# Designing a minibinder for SwrAA

The target is the swarming motility protein SwrAA from Metabacillus fastidiosus.

Target sequence: MGFILKKASFLKKQIYRSLLTDLKNNIDVTTMPQIKADRLIDLFCTYLANYTDVKRVNDIDDHRIEGYLKYLTENHKRLGMNLKEIKISMQLLEEALEMKIDQSLVDFSLSNTSLWNKL

Starting binder: SLEEERVVREFVEELRRILSPGEFAVVERIAEDILRELRAAREAAEISLGLAFFLAKLHQHLTKVAARSGGEKRERIRRVQRKMEEFVEENL

In silico complex, binder last:
Amino acid sequence: MGFILKKASFLKKQIYRSLLTDLKNNIDVTTMPQIKADRLIDLFCTYLANYTDVKRVNDIDDHRIEGYLKYLTENHKRLGMNLKEIKISMQLLEEALEMKIDQSLVDFSLSNTSLWNKL
Amino acid sequence: SLEEERVVREFVEELRRILSPGEFAVVERIAEDILRELRAAREAAEISLGLAFFLAKLHQHLTKVAARSGGEKRERIRRVQRKMEEFVEENL
Repeated sequence: MGFILKKASFLKKQIYRSLLTDLKNNIDVTTMPQIKADRLIDLFCTYLANYTDVKRVNDIDDHRIEGYLKYLTENHKRLGMNLKEIKISMQLLEEALEMKIDQSLVDFSLSNTSLWNKL
Repeated sequence: SLEEERVVREFVEELRRILSPGEFAVVERIAEDILRELRAAREAAEISLGLAFFLAKLHQHLTKVAARSGGEKRERIRRVQRKMEEFVEENL
């Protein structure tokens, strides 16, 4: 394990922790157990830190959220997630990010062809 | 799961009576792919992601067919699409 590899891992950990702290602070009211909400936000922060160039919450836009949706659907078996949990994960992000997310990313109605065409 | 396979077969059989042979061939291809996956997975009774993709693909095909159809055929297709929409809403 070289110095450069340890530095990169340290930076990813710091980004992860910063994102996690910021997003957890925004979740005051939820319709699910806190432990479940914590797990779903933890997964999102882990995804951002490992697979994106996001460093701060302000860097998160619909493009990064779309990437997360695809990541969840492509890896759902490995992650142990069904459709209901993926839907809940995406809807939780509107509260955590305190932003309105494009409905093509969070509305899983069958008639919403925008979402299903992306997947 | 066996429940999911039954749902797939029920929609396929209903559409067999509505669609032309060419239109139904698309349904058969979509159904074959998902039935193979469902038999391999043997998941619990909850709606799987595979079943959701099946219903989405079928719904989109039916939208195109309905646009080229008129009268009672279009209305029958829309009724099946509404059944699909309701099934997904109840199982999400």

All structures and binding outcomes here are computer predictions, not measurements.

## 1. A52Q

Ala52, in the binder's third helix, rests against target Leu83 and Trp116. What happens if it becomes glutamine?

Result: The mutant ranks lower, with no reliable bound structure. A longer, polar side chain probably fits poorly against these hydrophobic residues. The starting sequence remains the working design.

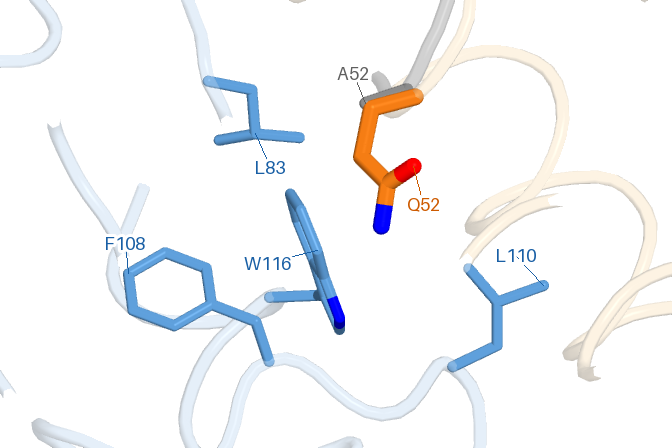
A52Q near target Leu83 and Trp116, with the old side chain gray, the new one orange and target residues blue. Each close-up shows one of several predicted models, with close polar atoms joined by dashes; only those that persist from model to model count as bonds in the text.

## 2. L49H

Binder loop residue Leu49 touches target Thr73, His76 and Leu83. How does histidine fare here?

Result: Predicted binding is essentially unchanged, and leucine stays. His49 keeps target His76 and Leu83 and trades Thr73 for Asn82, apparently an even exchange alongside contact shifts elsewhere.

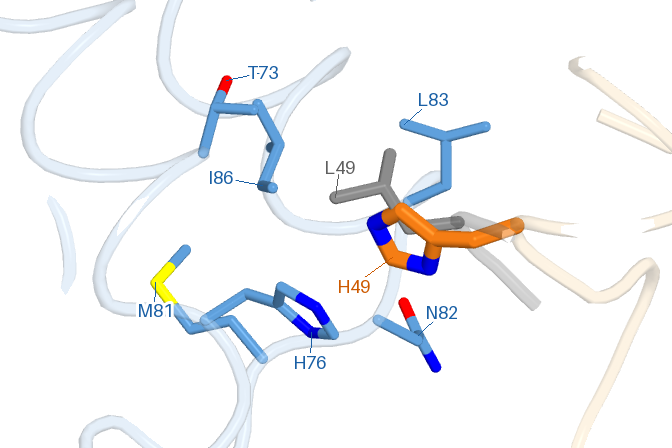
L49H among target Thr73, His76, Asn82 and Leu83.

## 3. V88M

Val88, in the binder's fourth helix, contacts target Leu110. What does the longer methionine do?

Result: The ranking holds steady, so valine is retained. Met88 reaches target Leu83 and Trp116 as well as Leu110, showing that extra contacts need not bring an advantage.

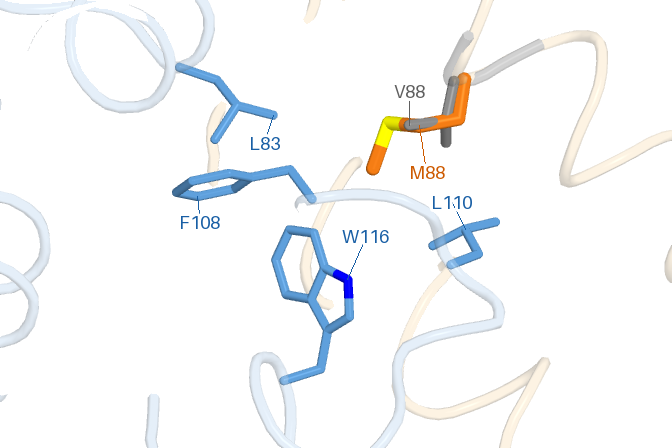
V88M with target Leu83, Leu110 and Trp116.

## 4. A52R

How does arginine compare with binder Ala52 against target Leu83 and Trp116?

Result: The modelled interface deteriorates, and the binder cannot be placed with confidence. Burying a bulky, charged group here is probably costly. Alanine stays.

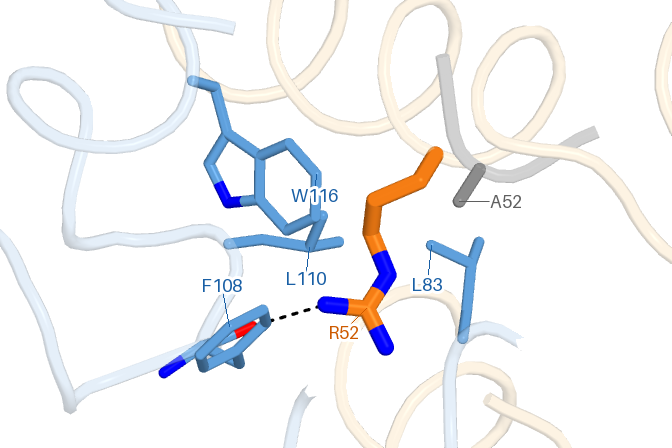
A52R beside target Leu83 and Trp116.

## 5. L55W, A56I, E85Q and E89V

Binder Leu55 and Ala56 sit against target Leu110 and Trp116, respectively. On the fourth helix, Glu85 grazes target Leu110 and Ser111, and Glu89 grazes Ser109. What comes of enlarging the first pair and neutralizing the second?

Result: The combination is predicted to diminish binding and is dropped. No dependable complex emerges. Crowding at positions 55 and 56 is plausible, but no single substitution can be blamed.

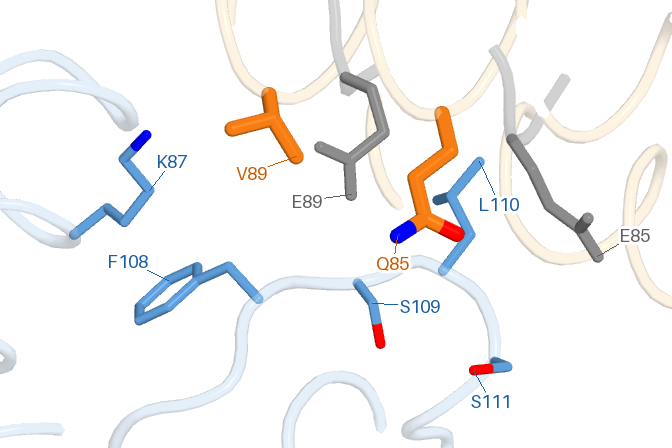
E85Q and E89V near target Ser109, Leu110 and Ser111.

## 6. A56M

Ala56, in the binder's third helix, faces target Trp116. What if it alone changes, to methionine?

Result: This mutant ranks lower, lacks a convincing binding arrangement and is set aside. Methionine is hydrophobic, so size is the likelier problem.

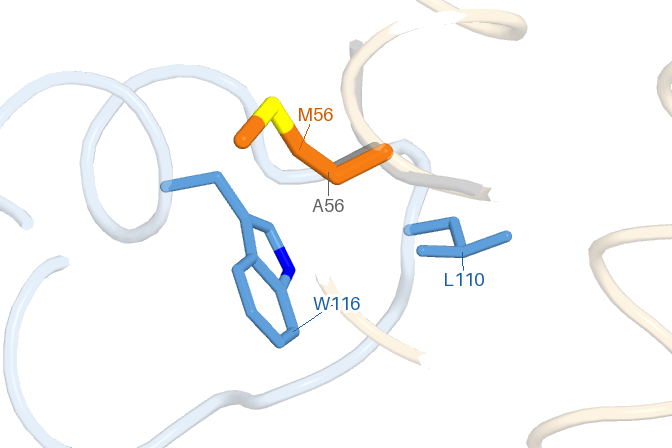
A56M with target Leu110 and Trp116.

## 7. V26T

Val26, in the binder's second helix, has no consistent contact with the target. What is the effect of threonine, similar in shape but polar?

Result: The ranking is about the same, and the substitution is not kept. Thr26 also stays off the interface, which may explain the tolerance, although binder Leu92 loses its packing against target Lys87.

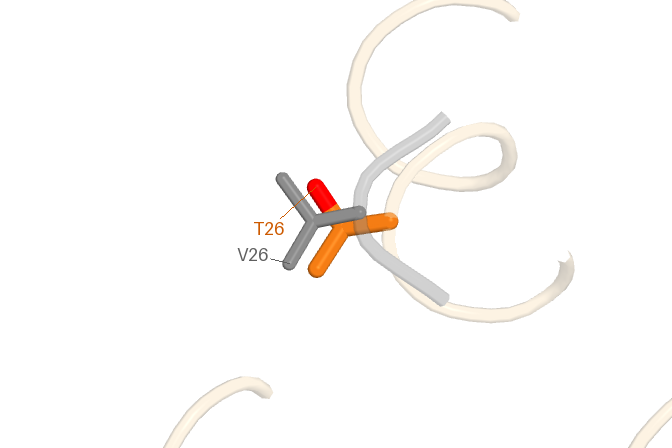
V26T, with no target residue near enough to show.

## 8. E43R, E46R, V88E and E89D

Binder Glu46 hydrogen-bonds to target Asn82, and Val88 meets target Leu110. Binder Glu43 and Glu89 only brush target Lys77 and Ser109, respectively. How do two charge reversals, a new acid and a shortened acid play out?

Result: The modelled interface deteriorates, leaving no trustworthy placement, and the set is discarded. A charge beside target Leu110 could be responsible, but so could the other substitutions.

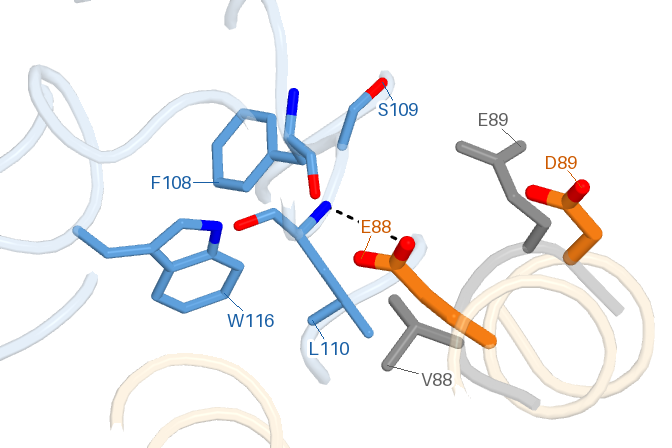
V88E and E89D near target Ser109 and Leu110.

## 9. A52L

Leucine is nonpolar, like the target's Leu83 and Trp116. How does it do in place of their binder neighbor Ala52?

Result: A52L is predicted to diminish binding, with no well-defined complex, so alanine remains. Polar, charged and hydrophobic replacements have all ranked lower, suggesting that space is the constraint.

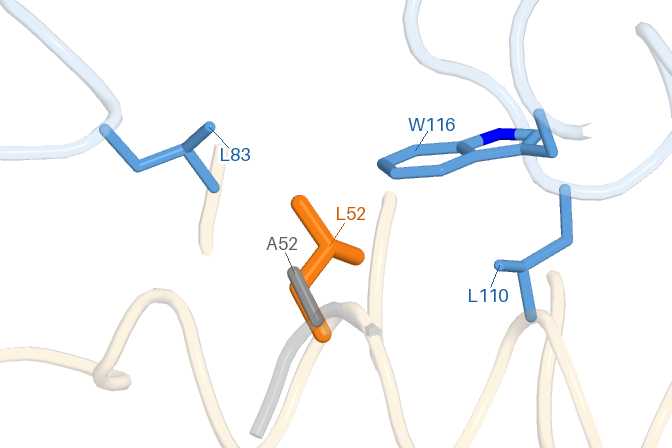
A52L beside target Leu83, Leu110 and Trp116.

## 10. L92M

The binder's terminal Leu92 lies against target Leu83, Lys87 and Phe108. Does methionine behave differently?

Result: The two rank about level, and leucine stays. Met92 touches the same residues, so either hydrophobic side chain seems to serve.

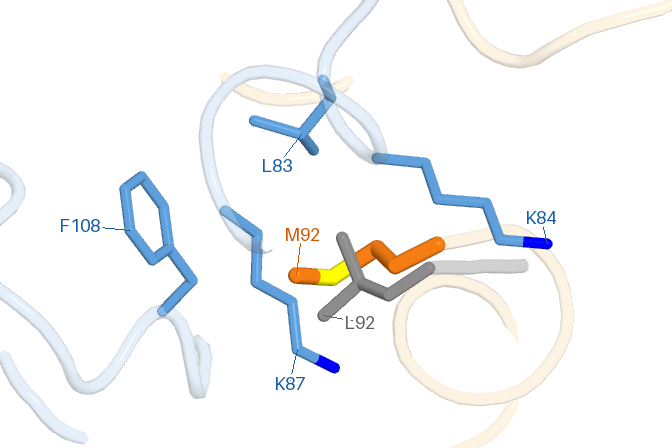
L92M with target Leu83, Lys87 and Phe108.

## 11. A45G, I47L, H59Y and E85D

Binder loop residues Ala45 and Ile47 make no lasting target contact. His59, on the third helix, leans on target Leu110, while Glu85 skims target Leu110 and Ser111. What follows when all four change?

Result: The modelled interface improves, and this mutant becomes the working design. Tyr59 covers target Leu110 and Ser111, Leu47 grazes target His76, Asp85 grazes Leu110, and Gly45 stays clear.

Elsewhere, binder Glu89 forms a salt bridge with target Lys87, and the backbones of binder Leu92 and target Lys84 share a hydrogen bond. Binder Glu46 loses target Asn82, and Phe53 loses target Trp116 and Leu119. Tyrosine's broader ring may help, but its contribution is not isolated.

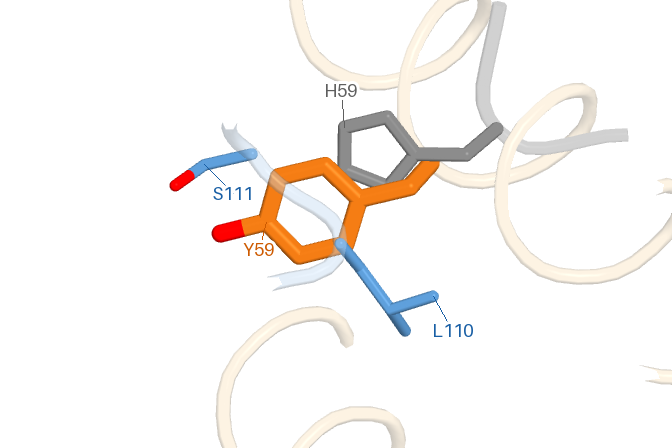
H59Y against target Leu110 and Ser111.

## 12. L49G

Binder Leu49 nestles against target Thr73, His76 and Leu83. What happens when glycine removes its side chain?

Result: The mutant ranks lower and is not adopted. Gly49 holds none of those contacts. Binder Ala52 shifts from target Trp116 to Leu83, Phe53 regains target Trp116 and Leu119, and the backbone bond to target Lys84 disappears. Since histidine was tolerated, position 49 probably needs enough bulk to fill its site.

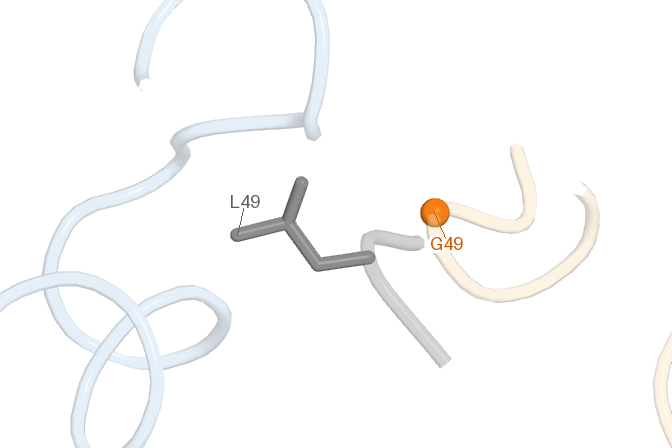
L49G, with the old binder overlaid on the new pose and no target residue close enough to draw.

## 13. A56M

Binder Ala56 still faces target Trp116. How does methionine fare in the current working design?

Result: Again the modelled interface deteriorates, with no reliable docking, and alanine stays. The same outcome in two backgrounds supports the idea of a tight space.

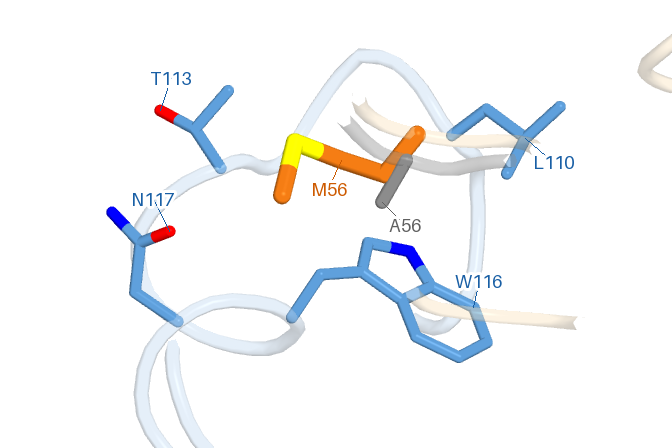
A56M near target Thr113, Trp116 and Asn117.

## 14. F87R

Phe87, in the binder's fourth helix, has no stable target contact. What does swapping its aromatic ring for a charged arginine do?

Result: F87R is predicted to boost binding greatly and joins the working design. Arg87 makes no steady contact either. However, binder Glu46 gains a salt bridge to target Lys77, and Leu47 settles against target Gly80 and Met81. The salt bridge to target Lys87 and the backbone bond to target Lys84 are lost. An indirect change in the binder's shape or seating is possible, but contacts at position 87 do not explain the gain.

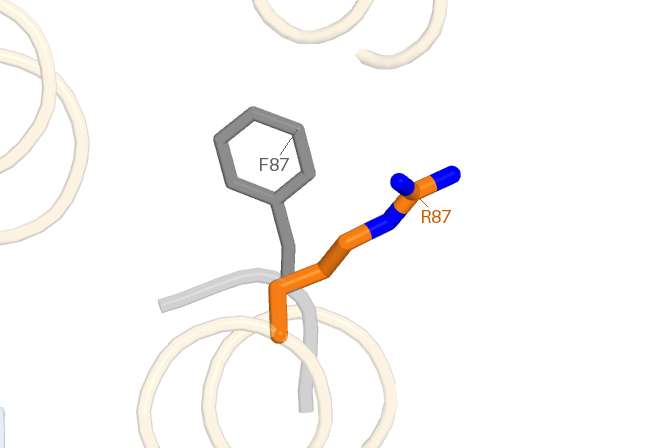
F87R, with no target residue within drawing range.

## 15. F53Y

Phe53, on the binder's third helix, now touches target Leu119. What does adding a hydroxyl group do?

Result: The mutant ranks far lower, so phenylalanine is kept. Tyr53 only skims target Trp116 and Leu119. Binder Glu46 loses its salt bridge, and Leu47 moves from target Gly80 and Met81 to Leu83. The hydroxyl may suit this nonpolar patch poorly and displace the binder.

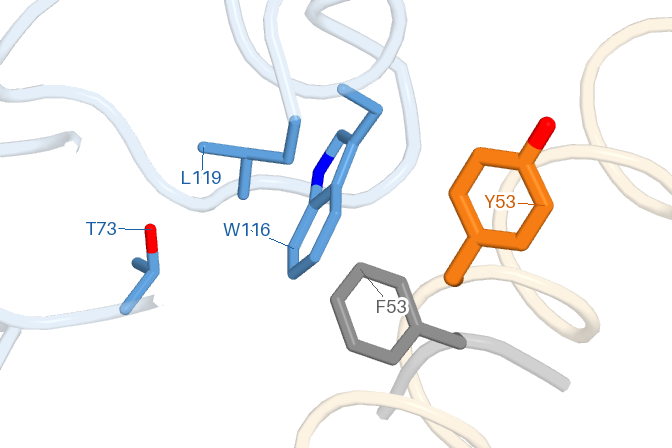
F53Y with target Thr73, Trp116 and Leu119.

## 16. V88L

Binder Val88 still contacts target Leu110. How does leucine, one carbon larger, compare?

Result: The modelled interface improves, and V88L is carried forward. Leu88 keeps the same partner, and binder Glu46 adds packing against target Lys77. Binder Ala52 and Met84 lose contact with target Leu83 and Leu110, respectively. Leucine may fit better or favor the helix. Methionine also favors helices and made no difference earlier, so shape or background may matter.

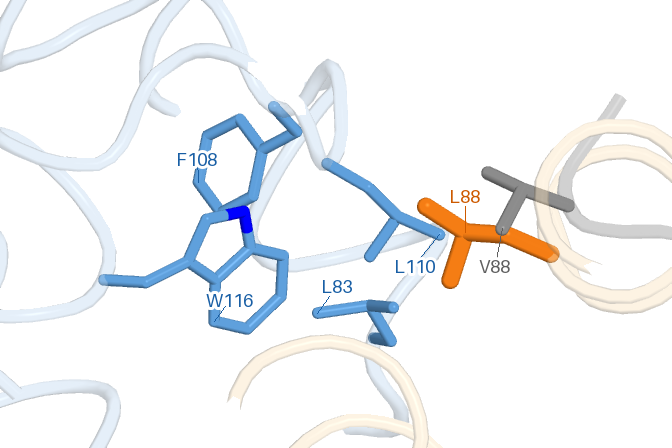
V88L near target Leu83, Phe108, Leu110 and Trp116.

## 17. N91M

Asn91, near the end of the binder's fourth helix, lightly touches target Lys84. What does nonpolar methionine do here?

Result: N91M is predicted to boost binding and is kept. Met91 only brushes target Leu83 and Lys84, while binder Leu49 gains contact with target Ile86. Methionine may suit the edge of this hydrophobic patch, though such light contacts leave the reason uncertain.

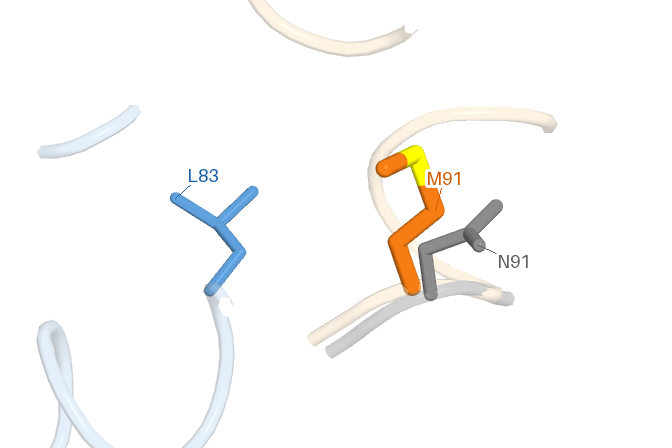
N91M beside target Leu83.

## What the predictions favor

The best design is mutant 17, which carries A45G, I47L, H59Y, E85D, F87R, V88L and N91M. It ranks far higher than the start, and its interface is predicted with confidence.

Final sequence: SLEEERVVREFVEELRRILSPGEFAVVERIAEDILRELRAAREAGELSLGLAFFLAKLYQHLTKVAARSGGEKRERIRRVQRKMDERLEEML

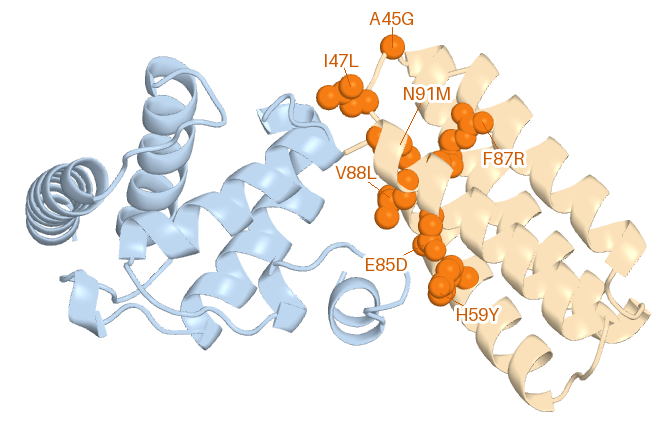
The final complex, with the target pale blue, the binder pale orange and side chains that differ from the start as orange spheres.

The predictions favor a binder that covers the target's hydrophobic Leu83, Leu110, Trp116 and Leu119. On the binder, small alanines at 52 and 56 lie against Trp116, and Phe53 spans Trp116 and Leu119. Binder Leu55, Tyr59 and Leu88 surround target Leu110. Position 49 favors a substantial side chain against target His76 and Leu83, while position 92 accepts leucine or methionine.

Around this core, binder Glu37 and Glu46 pair with target Lys77, Leu47 covers target Gly80 and Met81, and Gln60 hydrogen-bonds to target Asn117. Binder Arg87 and Met91 are favored despite little direct contact.

The substitutions to avoid, according to the predictions, are larger side chains at binder positions 52 and 56, glycine at 49 and tyrosine at 53.